Q: The target is the bacterial large ribosomal subunit protein bL21: MYAILETGGLQFKVTKGEVLKIPKLGTEPKEEVVFEKILLAAEKDKILIGKPYIKGAKVTAEVLANGKSPKVIVFKFKRRVKYRRKRGHRQDYTEIKINEIKLPKA

The starting binder is a nanobody: QVQLQESGGGLVQAGGSLRLSCAASGRTLSLLTMGWFRQAPGKEREFVAAINLVRGSTYDADSVKGRFAISRDNAKNTVYLQMNSLKPEDTAVYYCAAARVSRKPLPERRVNYWGQGTQVTVSS

Folding the sequences together gives this model.
């Protein structure tokens, strides 16, 4: 089973037990948090699609850490030339471990 | 954006029981924790009990363990605090609390919404 959650204006495909980095949440390590903006959930051959969010669906996660990512090179596309490395930016992130994907009971 | 309405407070004799209720309304989908704090006269507000709204797990302060039980109505955004074997030292204003996070114990600074409080008085 997996779900697609939205947080920080970004979307993430998540499964139970997965560890991932997301935009910083203003939370502290060892706290559990809840995500209510669930765009899609799939279990076996069953798919629920939100409009835009699945009502009653929730994902919970444990906060593992907060930090700043290493510098990231931002591409500037002008015409047809691209730079793979332009300059570094640090993005604030929260590292989480997915606990539960709860779907609404129908 | 979330309103909490407490009820069930009152006067009771030592050894007696009371059941507090807290109904949550508004934008409750973001809540992960509901619970209770209390503040006795001249003391700091202290954690009493909380329930995780997704897992249903509960945890209690040591001072009330075995005497108080938090529960919730599965069909409603309502939590209850069953208080048994009440002692005069349980006399306090009891506040319903709701938070967008869960932590053991829930620190007061992490509470996002508070109820108005309900007085519980335990006479000897």
């Amino acid at each position: 089973m997996y779900a697609i959650l939205e947080t920080g204006g970004l979307q993430f495909k998540v499964t139970k037990g997965e560890v991932l980095k997301i935009p910083k949440l203003g939370t502290e390590p060892k706290e559990e948090v809840v995500f209510e903006k669930i765009l899609l959930a799939a279990e076996k051959d069953k798919i629920l699609i939100g409009k835009p969010y699945i009502k009653g669906a929730k994902v919970t996660a444990e906060v593992l850490a907060n930090g700043k990512s290493p510098k990231v090179i931002v591409f500037k596309f002008k015409r047809r030339v691209k730079y793979r490395r332009k300059r570094g930016h640090r993005q604030d992130y929260t590292e989480i471990k997915i606990n539960e994907i709860k779907l609404p009971k129908a | 954006q979330v309103q909490l309405q407490e009820s069930g407070g009152g006067l009771v004799q030592a050894g007696g029981s009371l059941r507090l209720s807290c109904a949550a309304s508004g934008r409750t989908l973001s809540l992960l924790t509901m619970g209770w704090f209390r503040q006795a006269p001249g003391k700091e507000r202290e954690f009493v009990a909380a329930i995780n709204l997704v897992r249903g797990s509960t945890y209690d302060a040591d001072s009330v363990k075995g005497r108080f039980a938090i529960s919730r109505d599965n069909a409603k955004n309502t939590v209850y605090l069953q208080m048994n074997s009440l002692k005069p030292e349980d006399t306090a204003v009891y506040y319903c609390a709701a938070a967008r996070v869960s932590r053991k114990p829930l620190p007061e600074r992490r509470v996002n919404y508070w109820g108005q409080g309900t007085q519980v008085t335990v006479s000897s």

Where do they meet?

A: Numbering each chain sequentially, the target site spans strand residues K30 to V34, K58, T60, E100 and K102, plus loop residues G26 to E28 and E36. It is rich in glutamates. All structures and outcomes here are computed predictions, and real binding may differ.

Q: The starting design is the first parent. If its N52K variant were built, would it bind better?

A: Probably not; it is predicted to fall far short. N52, in CDR2, hydrogen-bonds to target E32, but with lysine no reliable complex emerges. Its charge suits glutamate, so its length may be the problem.

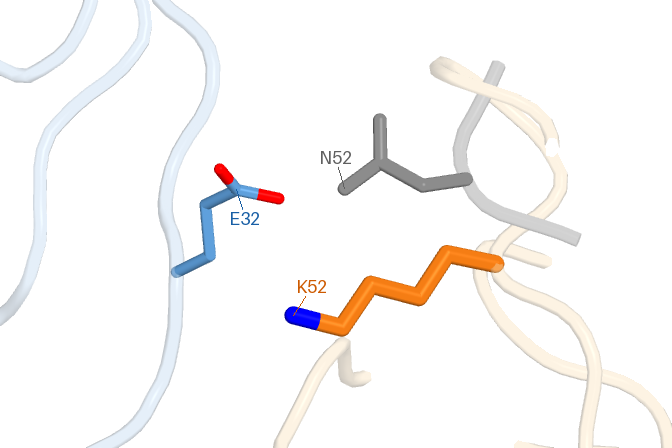
N52K beside target E32, with the old side chain gray, the new one orange and target residues blue. Here and below, any dashes link polar atoms that lie close in one sampled model; only those that persist from model to model count as bonds in the text.

Q: Does L32Y make the binder less sticky?

A: Yes, much less, by prediction. This CDR1 leucine rests against target E32, V33 and V34. Tyrosine leaves the binding position uncertain, perhaps because its ring is too bulky.

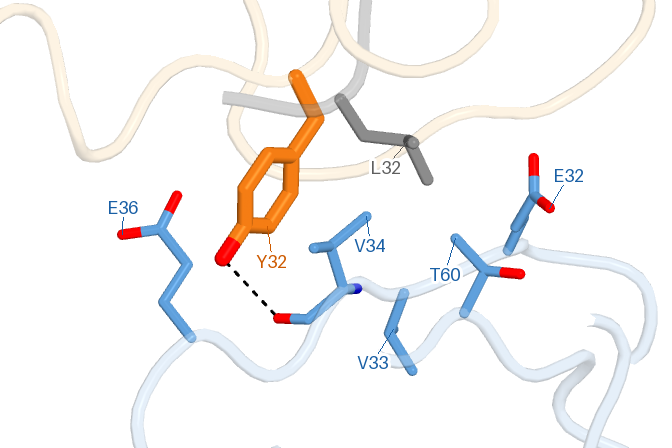
L32Y with target E32, V33, V34, E36 and T60.

Q: True or false: with S102I+R110S, the binder no longer matches the parent.

A: True; predicted binding is far weaker. In CDR3, S102 forms a backbone-to-backbone hydrogen bond with target E32, while R110 lies against target E31 and makes a salt bridge to it. The variant has no dependable placement, and either replacement could be responsible.

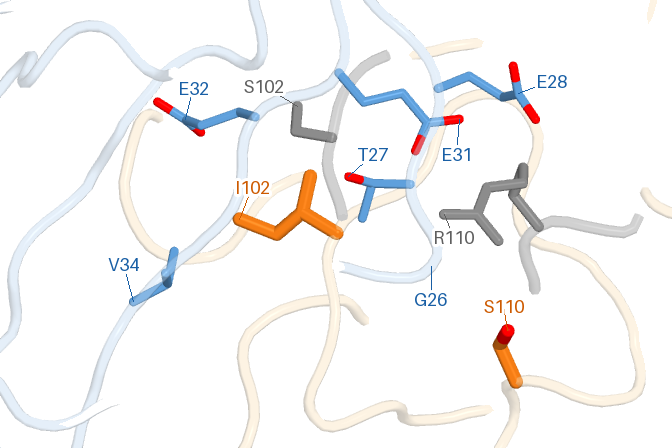
S102I+R110S with target G26 to E28, E31, E32 and V34.

Q: Does N52H outperform the parent?

A: Yes, it is predicted to, and it becomes the parent. Histidine keeps the hydrogen bond to target E32 and also presses against that residue. A compact polar ring seems to add surface contact without sacrificing the bond.

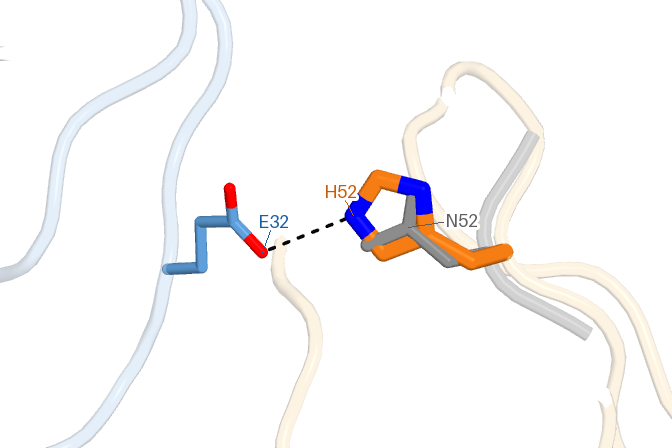
N52H beside target E32.

Q: Does L29F improve binding, or is it a liability?

A: Neither; it is predicted to be neutral, so the parent stays. L29, in CDR1, only grazes target E36 and K58. Phenylalanine settles against E36 and gains a backbone hydrogen bond to K58, with no evident benefit.

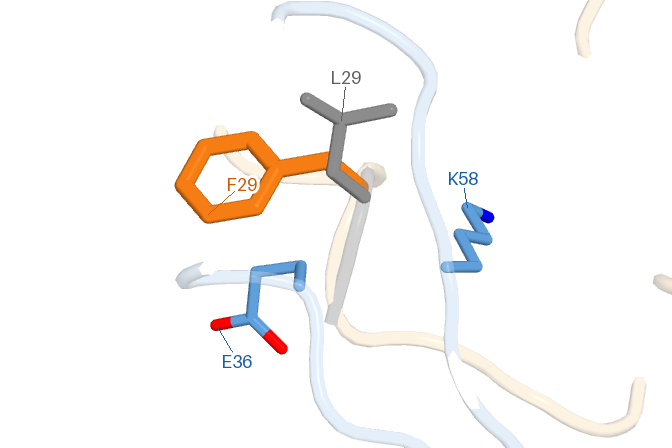
L29F with target E36 and K58.

Q: Tag L32Q+R100H as better, worse or a tie.

A: Worse, by a wide predicted margin, with no reliable complex. Binder L32 sits firmly against target E32 to V34, which R100 in CDR3 only brushes. Putting polar glutamine beside the valines may be costly, but the two replacements are not separated.

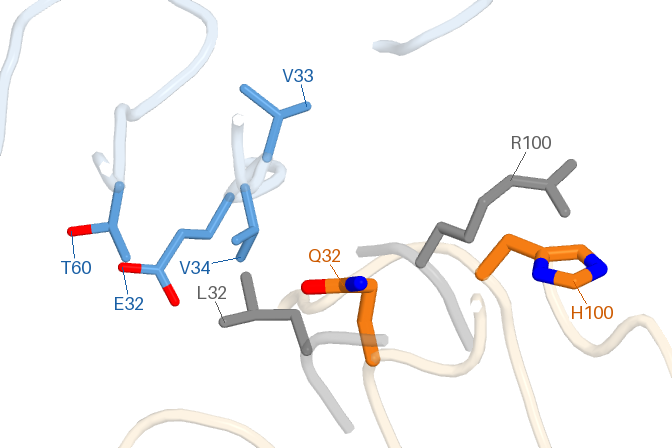
L32Q+R100H with target E32, V33, V34 and T60.

Q: Would a V101H variant beat the parent?

A: Probably not; it is expected to fall far short. The CDR3 valine nestles against target E31, whereas histidine only skims E31 to V33. Binder R55 also loses a salt bridge to target E100, and R110 its close fit against E31. The ring may unsettle its neighbours.

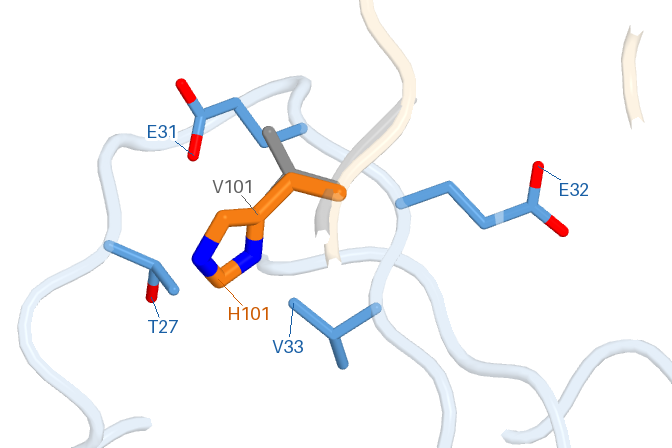
V101H with target T27, E31, E32 and V33.

Q: Is the binder less sticky with L32F?

A: Yes, far less in the prediction. Leucine's fit against target E32 to V34 gives way to an uncertain placement. Phenylalanine lacks tyrosine's hydroxyl and fares as poorly, suggesting that greasiness is not enough and shape matters.

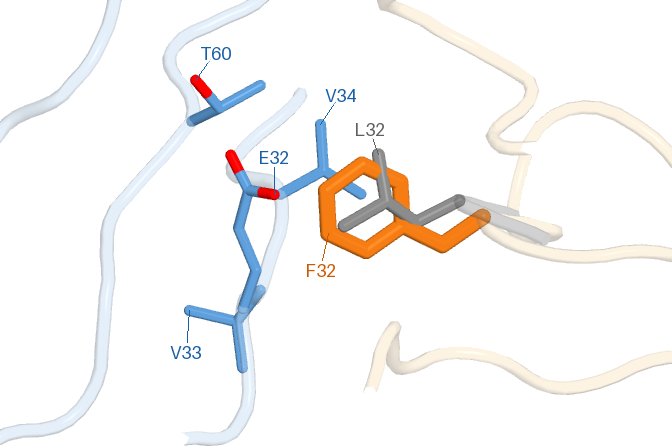
L32F with target E32, V33, V34 and T60.

Q: True or false: V54Y binds less well than the parent.

A: True, and the predicted loss is large. V54, in CDR2, lies against target T60 and K102. Tyrosine keeps T60 and both touches and hydrogen-bonds to target K58, but gives up K102. The small valine presumably fits this spot better.

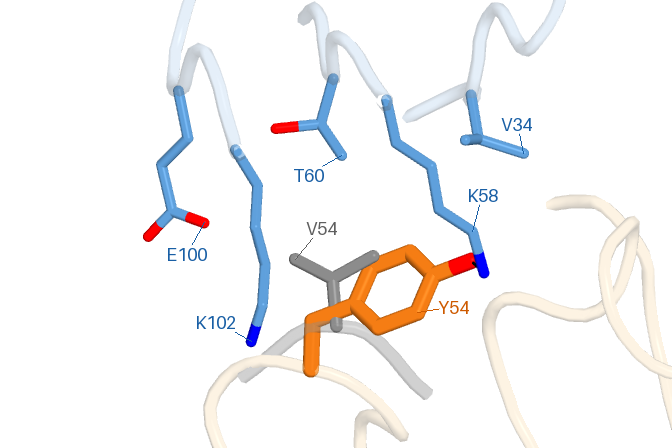
V54Y with target V34, K58, T60, E100 and K102.

Q: Does S102K outperform the parent?

A: No, it is predicted to underperform. The backbone hydrogen bond to target E32 survives, and the lysine gains no salt bridge despite the acidic site. The contacts do not explain the drop.

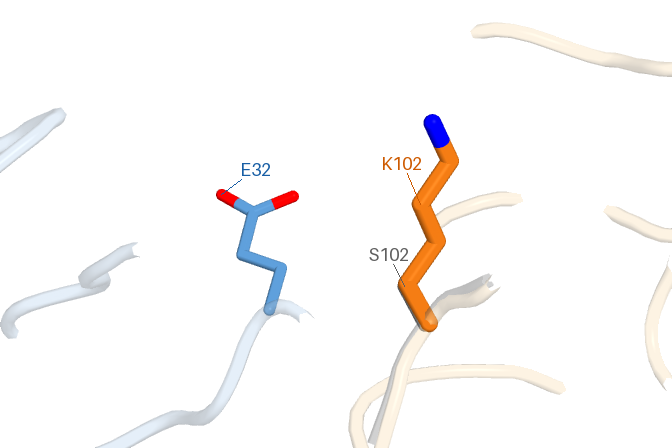
S102K beside target E32.

Q: Is L29Y an improvement or a liability?

A: Neither; predicted binding is about the same. Like phenylalanine, tyrosine turns leucine's faint touch into close contact with target E36 and a backbone hydrogen bond to target K58. The parent is unchanged.

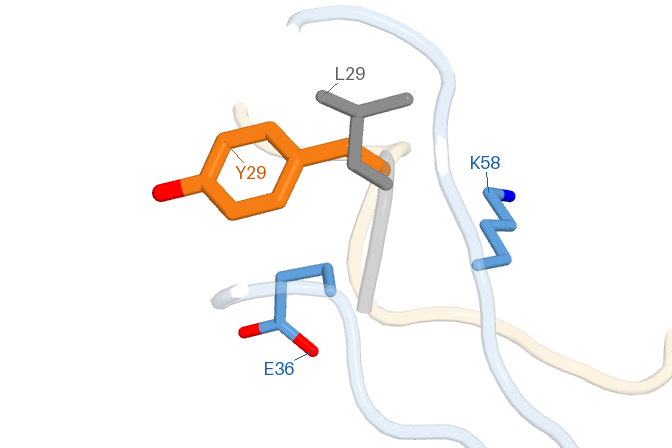
L29Y with target E36 and K58.

Q: Better, worse or a tie for L32Y+V101L?

A: Far worse, as modelled. The parent holds L32 against target E32 to V34 and V101 against target E31, while the variant finds no dependable position. L32Y does that alone, so this says little about V101L.

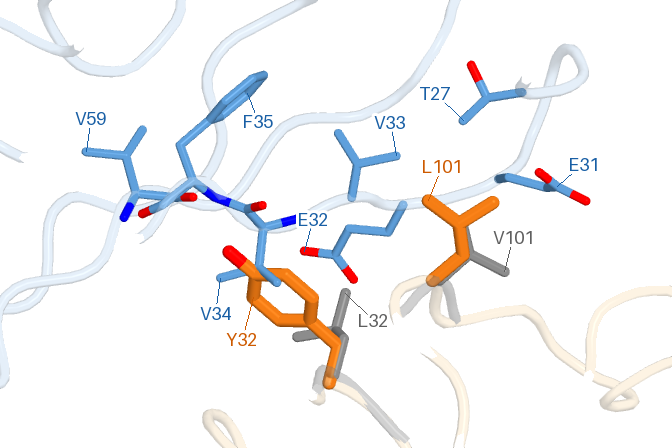
L32Y+V101L laid onto the parent's pose, with target T27, E31 to F35 and V59.

Q: If R109Y were built, would it beat the parent?

A: Probably not; they are predicted to be even, and the parent stays. This CDR3 arginine trades its salt bridge with target E28 for a tyrosine hydrogen bond to the same residue. A neutral polar partner appears sufficient.

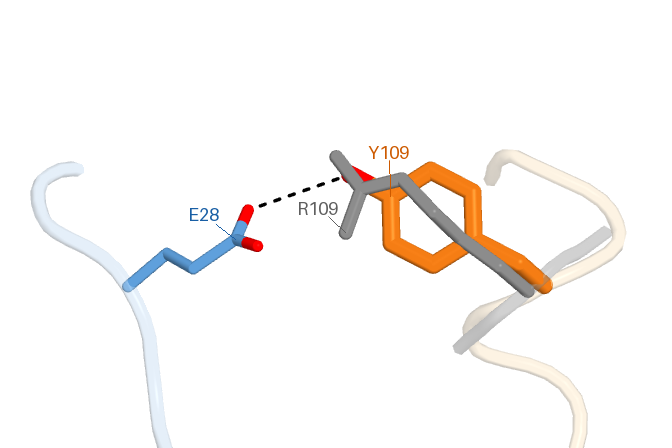
R109Y beside target E28.

Q: Does L32E reduce stickiness?

A: Yes, it is predicted to cut it sharply, leaving no reliable complex. Where leucine meets target E32, V33 and V34, a carboxylate would probably suit neither the valines nor the like-charged glutamate.

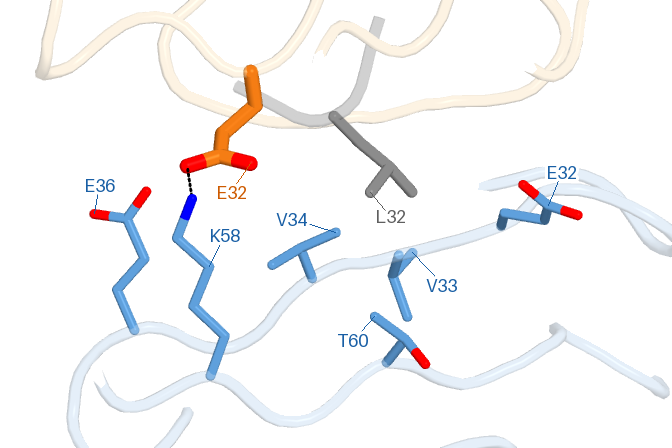
L32E with target E32 to V34, E36, K58 and T60.

Q: True or false: with S30Y, the binder falls behind the parent.

A: True; it is expected to bind less well. In the parent, this CDR1 serine makes only slight contact with target V34 and E36. Tyrosine leans on E36 and hydrogen-bonds to it, so the contacts leave the loss unexplained.

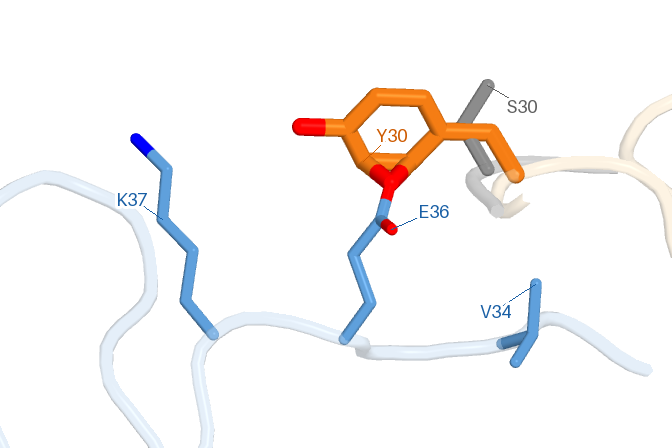
S30Y with target V34, E36 and K37.

Q: Does S102F outperform the parent?

A: Yes, in the prediction, and it is the new parent. The backbone hydrogen bond to target E32 remains, while binder R55 loses its salt bridge to target E100. No new contact accounts for the gain; the ring might help shape CDR3, but that is a guess.

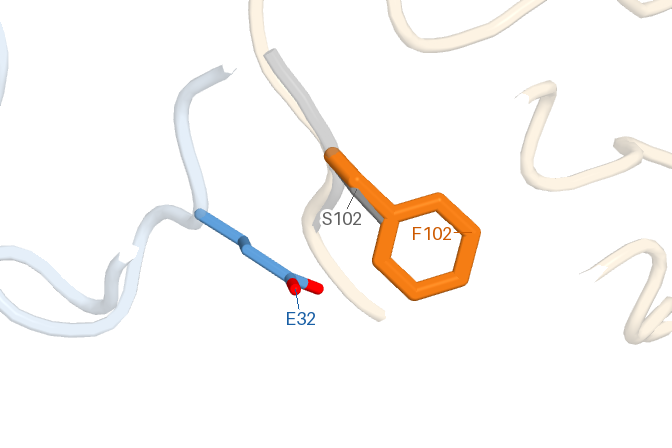
S102F beside target E32.

Q: Does L29D+V101I help binding or hinder it?

A: It is predicted to help, and both replacements carry forward. Aspartate makes the contact with target E36 and the backbone hydrogen bond to target K58 that leucine lacks. Isoleucine rests against target E31, as valine does. Binder R55 loses contact with target E100, and R103 its salt bridge to E31. The aromatics at binder position 29 make the same contacts and only tie, so aspartate's charge near K58 or isoleucine's extra carbon may matter, though neither is isolated.

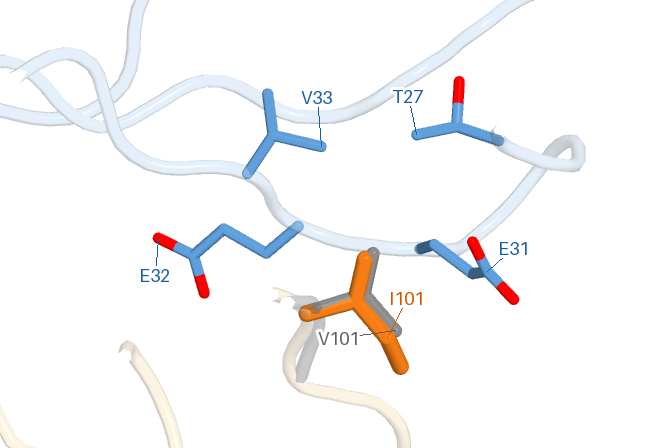
The V101I replacement with target T27, E31, E32 and V33.

Q: How would you tag S30P: better, worse or a tie?

A: A predicted tie, so it is not kept. Proline sits closer against target E36 than serine does, but binder D29 loses its backbone hydrogen bond to target K58, and R110 its close fit against target E31. These changes may cancel.

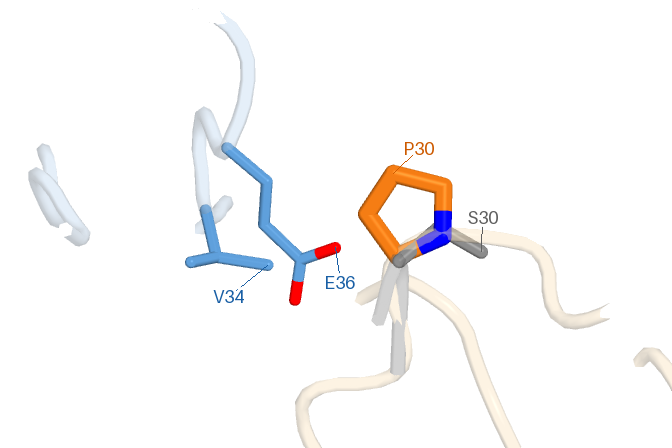
S30P with target V34 and E36.

Q: Would R100W+F102H beat the parent if built?

A: Probably not; it is predicted to fall short. Tryptophan, like arginine, only grazes the target around E32 and V34, and histidine keeps the backbone hydrogen bond to E32. The contacts do not explain the loss or show which replacement causes it.

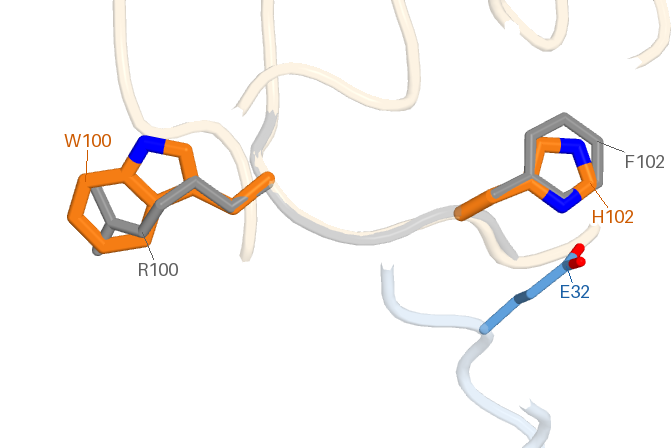
R100W+F102H beside target E32.

Q: Which design is best overall?

A: The one carrying L29D+N52H+V101I+S102F, which has a confidently modelled interface and is predicted to bind far better than the start: QVQLQESGGGLVQAGGSLRLSCAASGRTDSLLTMGWFRQAPGKEREFVAAIHLVRGSTYDADSVKGRFAISRDNAKNTVYLQMNSLKPEDTAVYYCAAARIFRKPLPERRVNYWGQGTQVTVSS

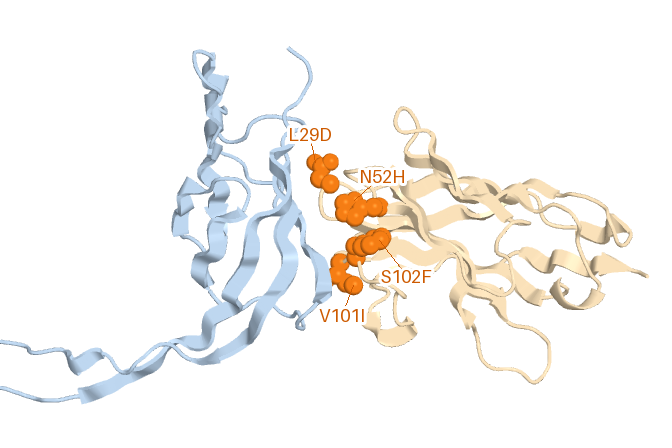
The final complex, with the target pale blue, the binder pale orange and side chains that differ from the start as orange spheres.

Q: What does this target want from a binder?

A: The predictions favor a close fit along target E31 to V34, surrounded by partners for the glutamates. On the binder, they favor leucine at 32, valine at 54 against target T60 and K102, and a branched aliphatic residue at 101 against target E31, with isoleucine there accompanying aspartate at 29. Target E32 is met by histidine at 52, a salt bridge from R55 and the backbone of 102, where phenylalanine does best. Binder R103, R109 and R110 pair with target E28 and E31, though tyrosine serves equally at 109.

The predictions argue against aromatic or acidic residues at binder position 32, tyrosine at 30 or 54, and histidine at 101. Lysine at 52 or 102 is also disfavored: even on this acidic surface, added positive charge is no substitute for fit.